Designing a minibinder against flavin prenyltransferase UbiX

The target was the bacterial flavin prenyltransferase UbiX.

Target sequence: MSESKPGELTTGSTPISKELVVGVSGASGSIIAARLVSYLLEAGHRVHLVASKTGKLVAHDELEVPEGTRGVFPDMEHENLKEWGEKNFFAPFASGTAPIDGMVIVPCSMSTLASLAHGISDNLLKRAGEVMLKERRPLIIVPRESPLDRIHLRNMLTLSESGAVIIPPVLTFYQHPGDSVSEQVDFVVSRILDHLGISNELFHRWGSEA

Starting binder sequence: GLEDKVDIVEFRQGNYVLIVVFDKNDKNLIQAEADLKTNKILMAEFNAEYISEDEKVGGFTKKELIEIVEKKLKKLS

Co-folded model of the target and the binder:
């Protein structure tokens, strides 16, 4: 078992392609999901994309997706991308026997967070999340809510104690005033990739000369 | 001090910490993301509905909320 940091050096070997689930639920921040999925596909990974009904609606609104588009994201057709309906419990990753390397829920609504924290799996996205927890596979959750209340925080703690990684993005007020939305998105995506064990230079760009 | 007038909740994961400051009515005044290794606030969001720019009755200034968060952050490191 490797004890090295996320984003570890690849010494002369081809990076191993991963098979991942990306869940999109009804919270703001759909551009983070789109950037993550695009990055994963460009890097040669397989992606199963599942959006809740509300998640698709929010993504279409935020990304100005043309009316009639079948997928969650515009112009994102790829041989390694497969999209699944939220009610399709016959998806292979609804079972712990499927060889899924990990899952990211981005953005994660407070309703989805609460459901996962309490073992409610009433759609495919939530079912996949529960499979990750019970099989002890990586589950990264990017909850998006402001303001946060105590119930939200308790649910995040419950999932963190159950093995999930919680990455709650906030708006930048102090570290990089005036940073572009693209840079803030890349910061969050790099944190997700690090926890998936996927080498990337989005995070280290600053320390290596820009 | 000011920290005695609020309830502060933190969520920690490694060197990352989320600090949320609630007033005595459980209303979120500020939530901040910080790095325990550097003791720096990385991001902060104020709930403007509960903050006054001019301290008159029952409110906190943004500066006061930042001071509360910074004091909490130092205690965690």

All structures and effects on binding described here were computed, and none was measured.

Variant 1. The starting design served as the first reference, and the first mutation put glutamine in place of binder Asn28. This loop residue had packed against target Pro147 and hydrogen-bonded to the backbone of Leu148. The variant was predicted to bind far worse, and no reliable complex emerged. Glutamine keeps the amide but adds a methylene, which suggested that the backbone bond needed asparagine's exact reach.

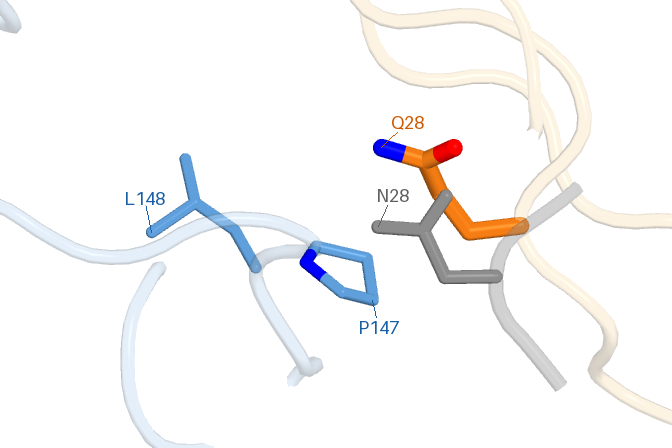
Glutamine in place of binder Asn28 near target Pro147 and Leu148, with the old side chain gray, the new one orange and target residues blue. In every panel, a dashed line is a polar contact in that particular model; the text goes by what most predictions agree on, which may be fewer bonds.

Variant 2. Isoleucine went in place of Glu45, which had hydrogen-bonded to target Ser146 from the binder's fourth strand. The mutation was predicted to be neutral and was not kept. Ile45 packed against target Val170, and binder Met43 exchanged target Phe187 for Phe173, while binder Tyr16 and Glu33 lost touch with target Arg191. New nonpolar packing may have offset the lost interactions.

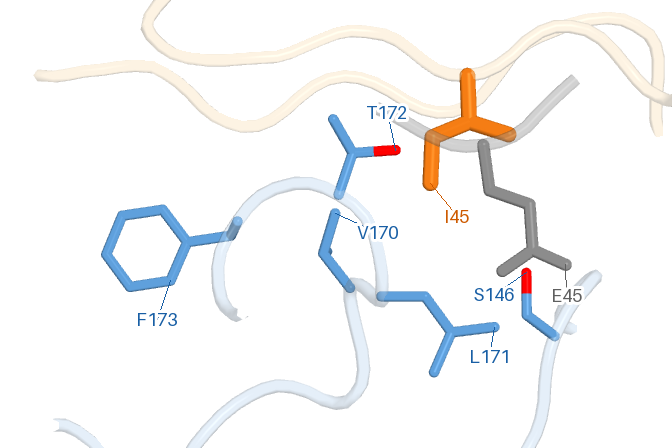
Isoleucine in place of binder Glu45, with target Ser146 and Val170 through Phe173.

Variant 3. The binder received arginine in place of Gln13, leucine in place of Gln31 and arginine in place of Met43. On the target, Gln13 had touched Val165 and bonded to the Ile166 backbone, while Gln31 had bonded to the backbones of Glu145 and Leu148. Met43 had lain against Val170, Leu171, Thr172 and Phe187. Predicted binding was far worse, with no dependable docking. Leucine cannot hydrogen-bond through its side chain, and arginine brought charge to a largely nonpolar patch, but no mutation could be blamed individually.

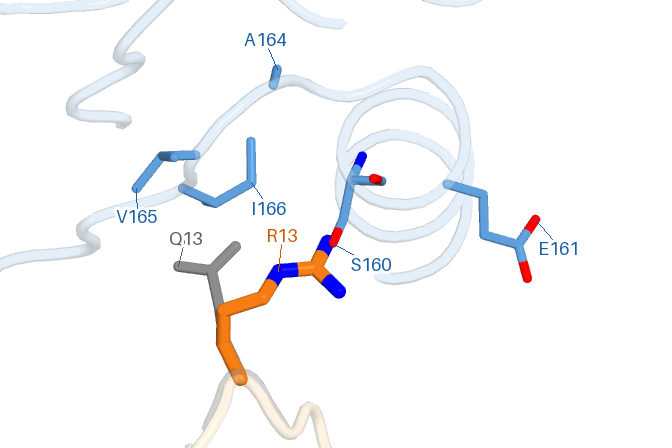
Arginine in place of binder Gln13, overlaid on the reference pose, with target Ser160, Glu161, Ala164, Val165 and Ile166.

Variant 4. Glutamate was tried in place of Ile66, a residue of the binder's helix that had rested against target Tyr174. Binding was predicted to be about unchanged, and the reference stood. Glu66 made no lasting target contact, and binder Tyr16 and Met43 parted from target Arg191 and Phe187, respectively. The helix contact therefore seemed to contribute little.

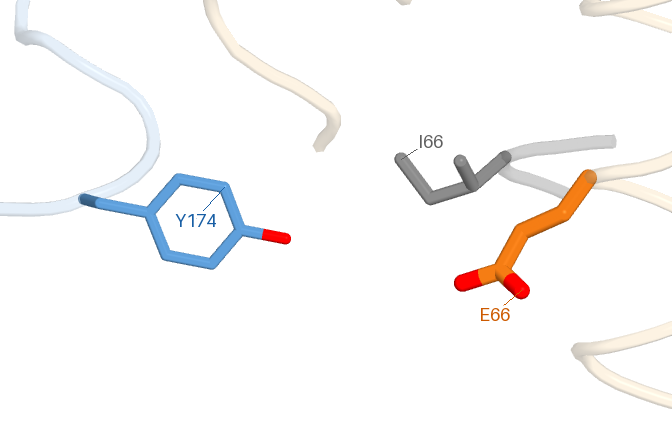
Glutamate in place of binder Ile66, with target Tyr174.

Variant 5. On the binder's first strand, glutamate went in place of Asp7, which had formed a salt bridge with target Arg150. This mutation was predicted to be deleterious. The bridge survived, and although binder Tyr16 lost target Arg191, that had also happened in the neutral variants. The contacts did not explain the result, though a longer, more flexible side chain may cost more to hold still.

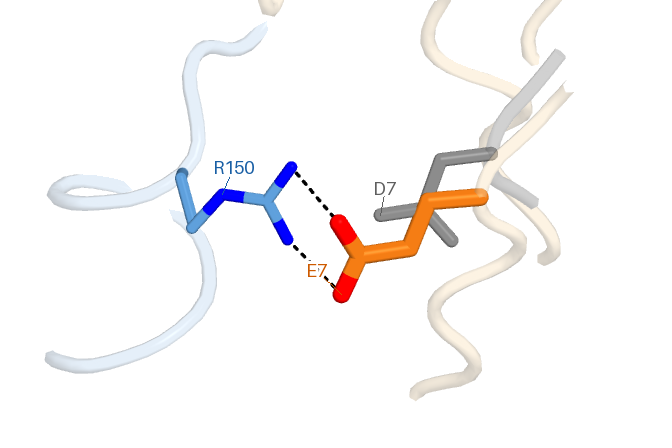
Glutamate in place of binder Asp7, with target Arg150.

Variant 6. The binder's loops took glycine in place of Asp26, valine in place of Asn28 and lysine in place of Thr38. Asp26 had packed and salt-bridged with target Arg150, Asn28 had held target Pro147 and Leu148, and Thr38 had no stable target contact. The combination was predicted to bind far worse. Neither Gly26 nor Lys38 engaged the target, and Val28 kept Pro147 but lacked the backbone bond. Binder Gln31 also stopped packing on Leu148. A weakened hold on Leu148 was a plausible cause, though it was not isolated.

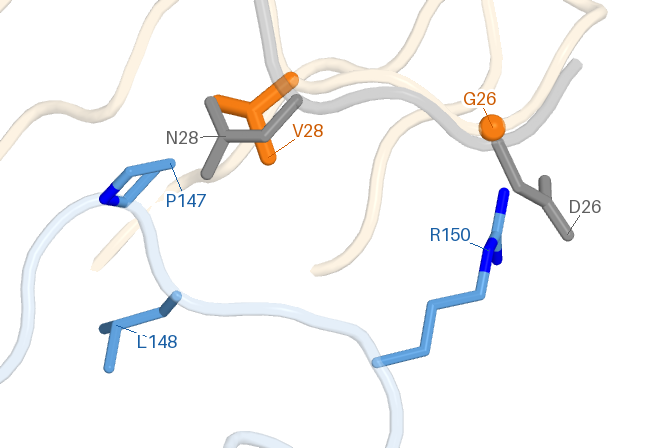
Valine in place of binder Asn28 and glycine in place of Asp26, with target Pro147, Leu148 and Arg150.

Variant 7. This variant carried asparagine in place of Phe22, serine in place of Glu45 and tryptophan in place of Ile66. Phe22, on the binder's second strand, had packed against target Asp149, Arg150 and Leu153, while Glu45 and Ile66 had met target Ser146 and Tyr174. Together the mutations were predicted to be strongly deleterious, leaving the binding mode uncertain. Positions 45 and 66 had tolerated other replacements, so loss of the aromatic ring was the likeliest cause.

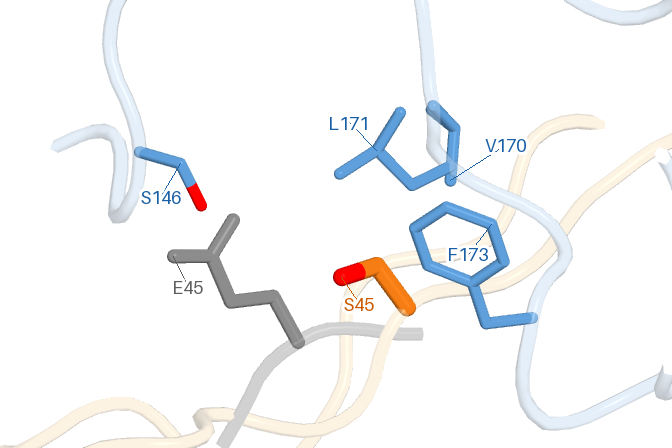
Serine in place of binder Glu45, with target Ser146, Val170, Leu171 and Phe173.

Variant 8. Aspartate alone went in place of binder Phe22, the ring lying against target Asp149, Arg150 and Leu153. The variant was predicted to bind far worse and had no trustworthy placement. Although aspartate might have paired with Arg150, it could not cover Leu153 and brought like charge near Asp149. As with asparagine, a small polar group appeared to be a poor substitute for a broad nonpolar surface.

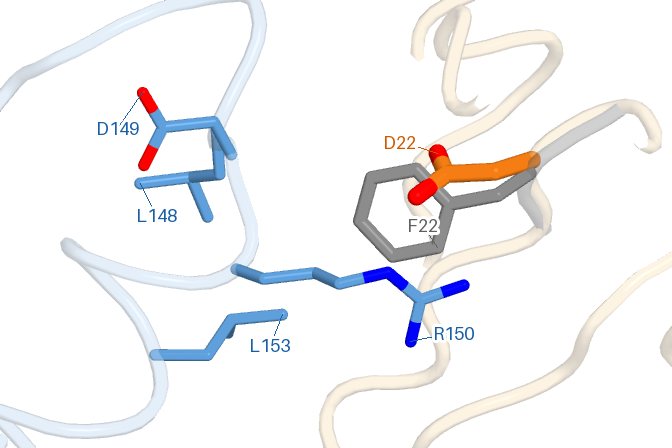
Aspartate in place of binder Phe22, overlaid on the reference pose, with target Leu148, Asp149, Arg150 and Leu153.

Variant 9. The binder took methionine in place of Tyr16, phenylalanine in place of Asn28 and histidine in place of Ala44. Tyr16 had packed against target Pro168 and Arg191, Asn28 had engaged Pro147 and Leu148, and Ala44 had only grazed Val170, Leu171 and Phe173. Much worse binding was predicted. His44 reached target Tyr174 and binder Gln31 bonded to Ser146, but Met16 merely brushed Arg191 and Phe28 retained only Pro147. The missing Leu148 bond or the reduced packing at position 16 could have outweighed the gains.

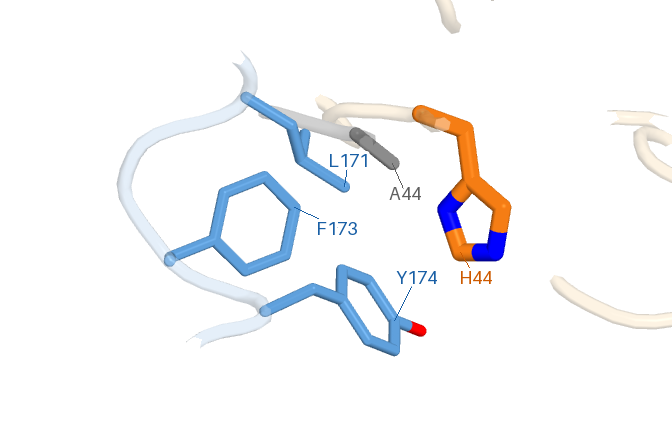
Histidine in place of binder Ala44, with target Leu171, Phe173 and Tyr174.

Variant 10. Arginine went in place of Leu18, histidine in place of Asn28 and glycine in place of Ile41. These binder residues had respectively packed on target Pro168, held Pro147 and Leu148, and lightly touched Tyr174. The set was predicted to be highly deleterious, and no convincing complex formed in the model. Charge at a nonpolar contact, a disturbed backbone bond and a glycine-loosened strand were all possible causes.

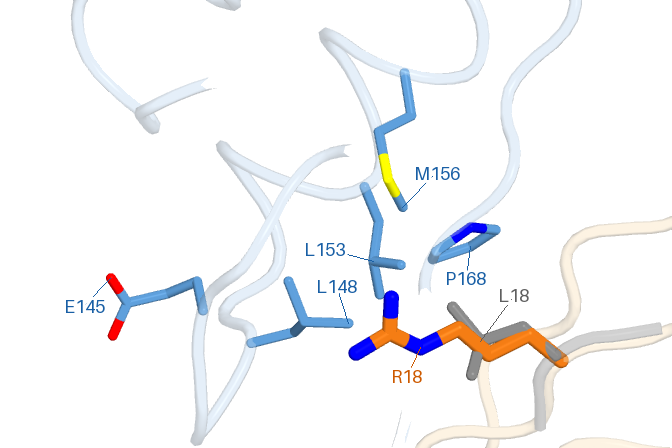
Arginine in place of binder Leu18, overlaid on the reference pose, with target Glu145, Leu148, Leu153, Met156 and Pro168.

Variant 11. Glutamine was put in place of binder Asp26, the loop's salt-bridge partner for target Arg150. It was predicted to bind worse. Gln26 still packed against Arg150 but offered only a neutral hydrogen bond. A longer side chain may have paid for being held there without a charge pair in return.

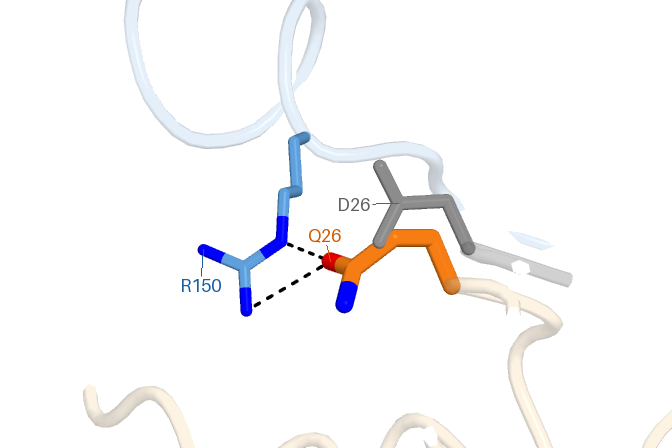
Glutamine in place of binder Asp26, with target Arg150.

Variant 12. Isoleucine went in place of Asn47, a binder loop residue that had scarcely reached target Pro147. The mutation was predicted to be beneficial, and this variant became the reference. Ile47 packed against Pro147, while binder Gln13 and Glu33 gained packing on target Ile166 and Pro168, respectively. A branched hydrocarbon probably suited the nonpolar proline ring better than an amide did.

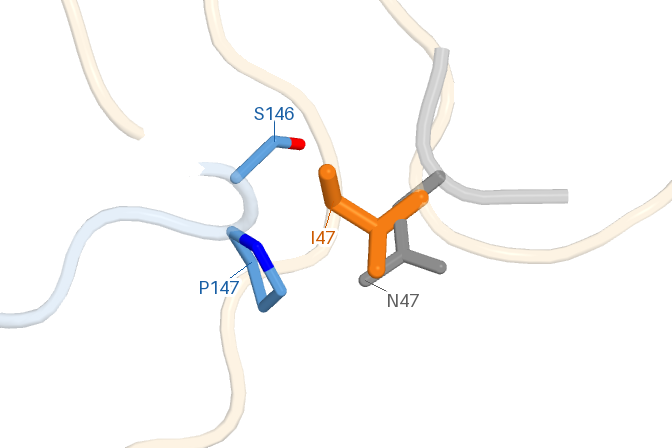
Isoleucine in place of binder Asn47, with target Ser146 and Pro147.

Variant 13. Lysine was tried by itself in place of binder Thr38, a loop residue with no persistent target contact. The variant was predicted to bind far worse than the new reference and could not be placed reliably. With no interaction to lose at this position, the contacts offered no explanation.

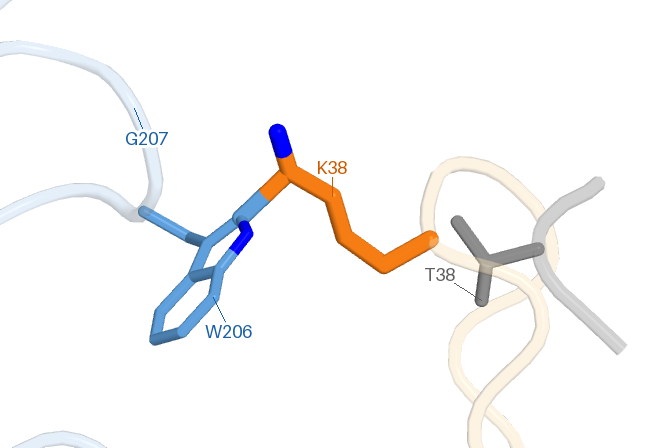
Lysine in place of binder Thr38, with target Trp206 and Gly207.

Variant 14. The binder received threonine in place of Glu33, lysine in place of Thr38 and valine in place of Ile51. Glu33, on the third strand, had packed against target Pro168 and Val170, whereas the other two had no steady partner. Better binding was predicted, and all three mutations passed into the reference. Thr33 kept Val170 and hydrogen-bonded to the target's Pro169 backbone, while Lys38 and Val51 made no lasting contact. Binder Gln13, Tyr16 and Leu18 gained target Pro168, Phe187 and Pro169, respectively, though Gln13 lost a bond to Ser160. The shorter threonine may have let the sheet settle closer, but its effect was not isolated. Lysine at 38 evidently depended on its context.

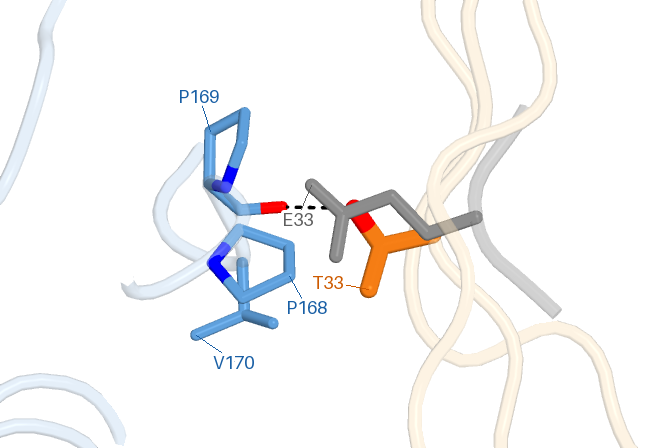
Threonine in place of binder Glu33, with target Pro168, Pro169 and Val170.

Variant 15. Glycine alone went in place of binder Asp26, which had still packed and salt-bridged with target Arg150. The variant was predicted to bind better and became the reference. Gly26 had no stable target contact, and binder Gln13 traded its bond to the target's Ile166 backbone for bonds to Arg191 and His195. Glycine may have relaxed the loop, as glutamine could not, while binder Asp7 still paired with Arg150. The changed background left that explanation tentative.

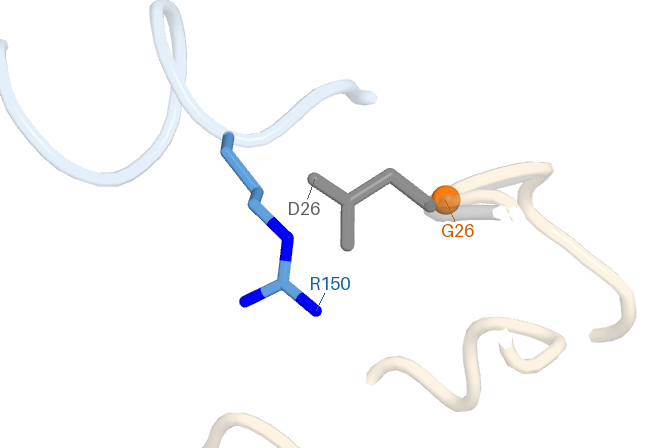
Glycine in place of binder Asp26, with target Arg150.

Variant 15 was the best design overall, predicted to bind far better than the start and with a confidently modelled interface. It carried Gly26, Thr33, Lys38, Ile47 and Val51.

Final binder sequence: GLEDKVDIVEFRQGNYVLIVVFDKNGKNLIQATADLKKNKILMAEFIAEYVSEDEKVGGFTKKELIEIVEKKLKKLS

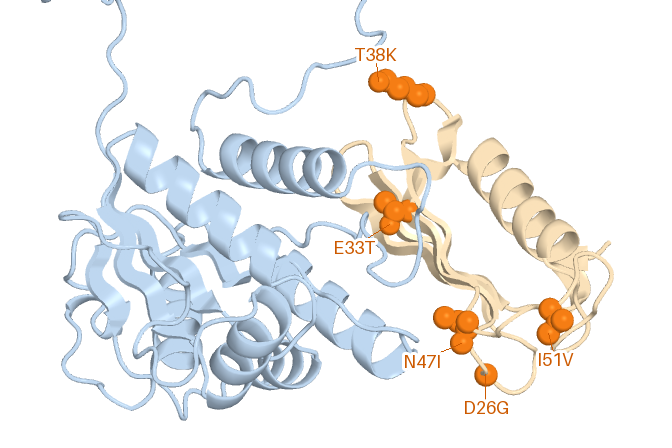
The final complex, with the target pale blue, the binder pale orange and side chains that differ from the start as orange spheres.

The predictions favored a binder sheet that laid nonpolar side chains against the target. Binder Phe22, Val9 and Val20 covered target Leu153, and Phe11 covered Met156, Leu157 and Ile166. Binder Leu18 and Met43 met the loop around target Pro169, and Tyr16 lay against Phe187 and Arg191. Of these positions, only 22 was tested alone, and it appeared to need a large nonpolar group.

Around target Pro147 and Leu148, the predictions favored hydrophobic isoleucine at binder position 47 and asparagine at 28, with Gln31 also bonding to the target backbone. They preferred aspartate to glutamate at 7 for pairing with target Arg150. Threonine at 33 and glycine at 26 suited the final background, while 45 and 66 each tolerated a very different side chain. The predictions argued against replacing Asn28, small polar residues at 22, glutamine at 26, and lysine at 38 without the mutations that accompanied it in variant 14.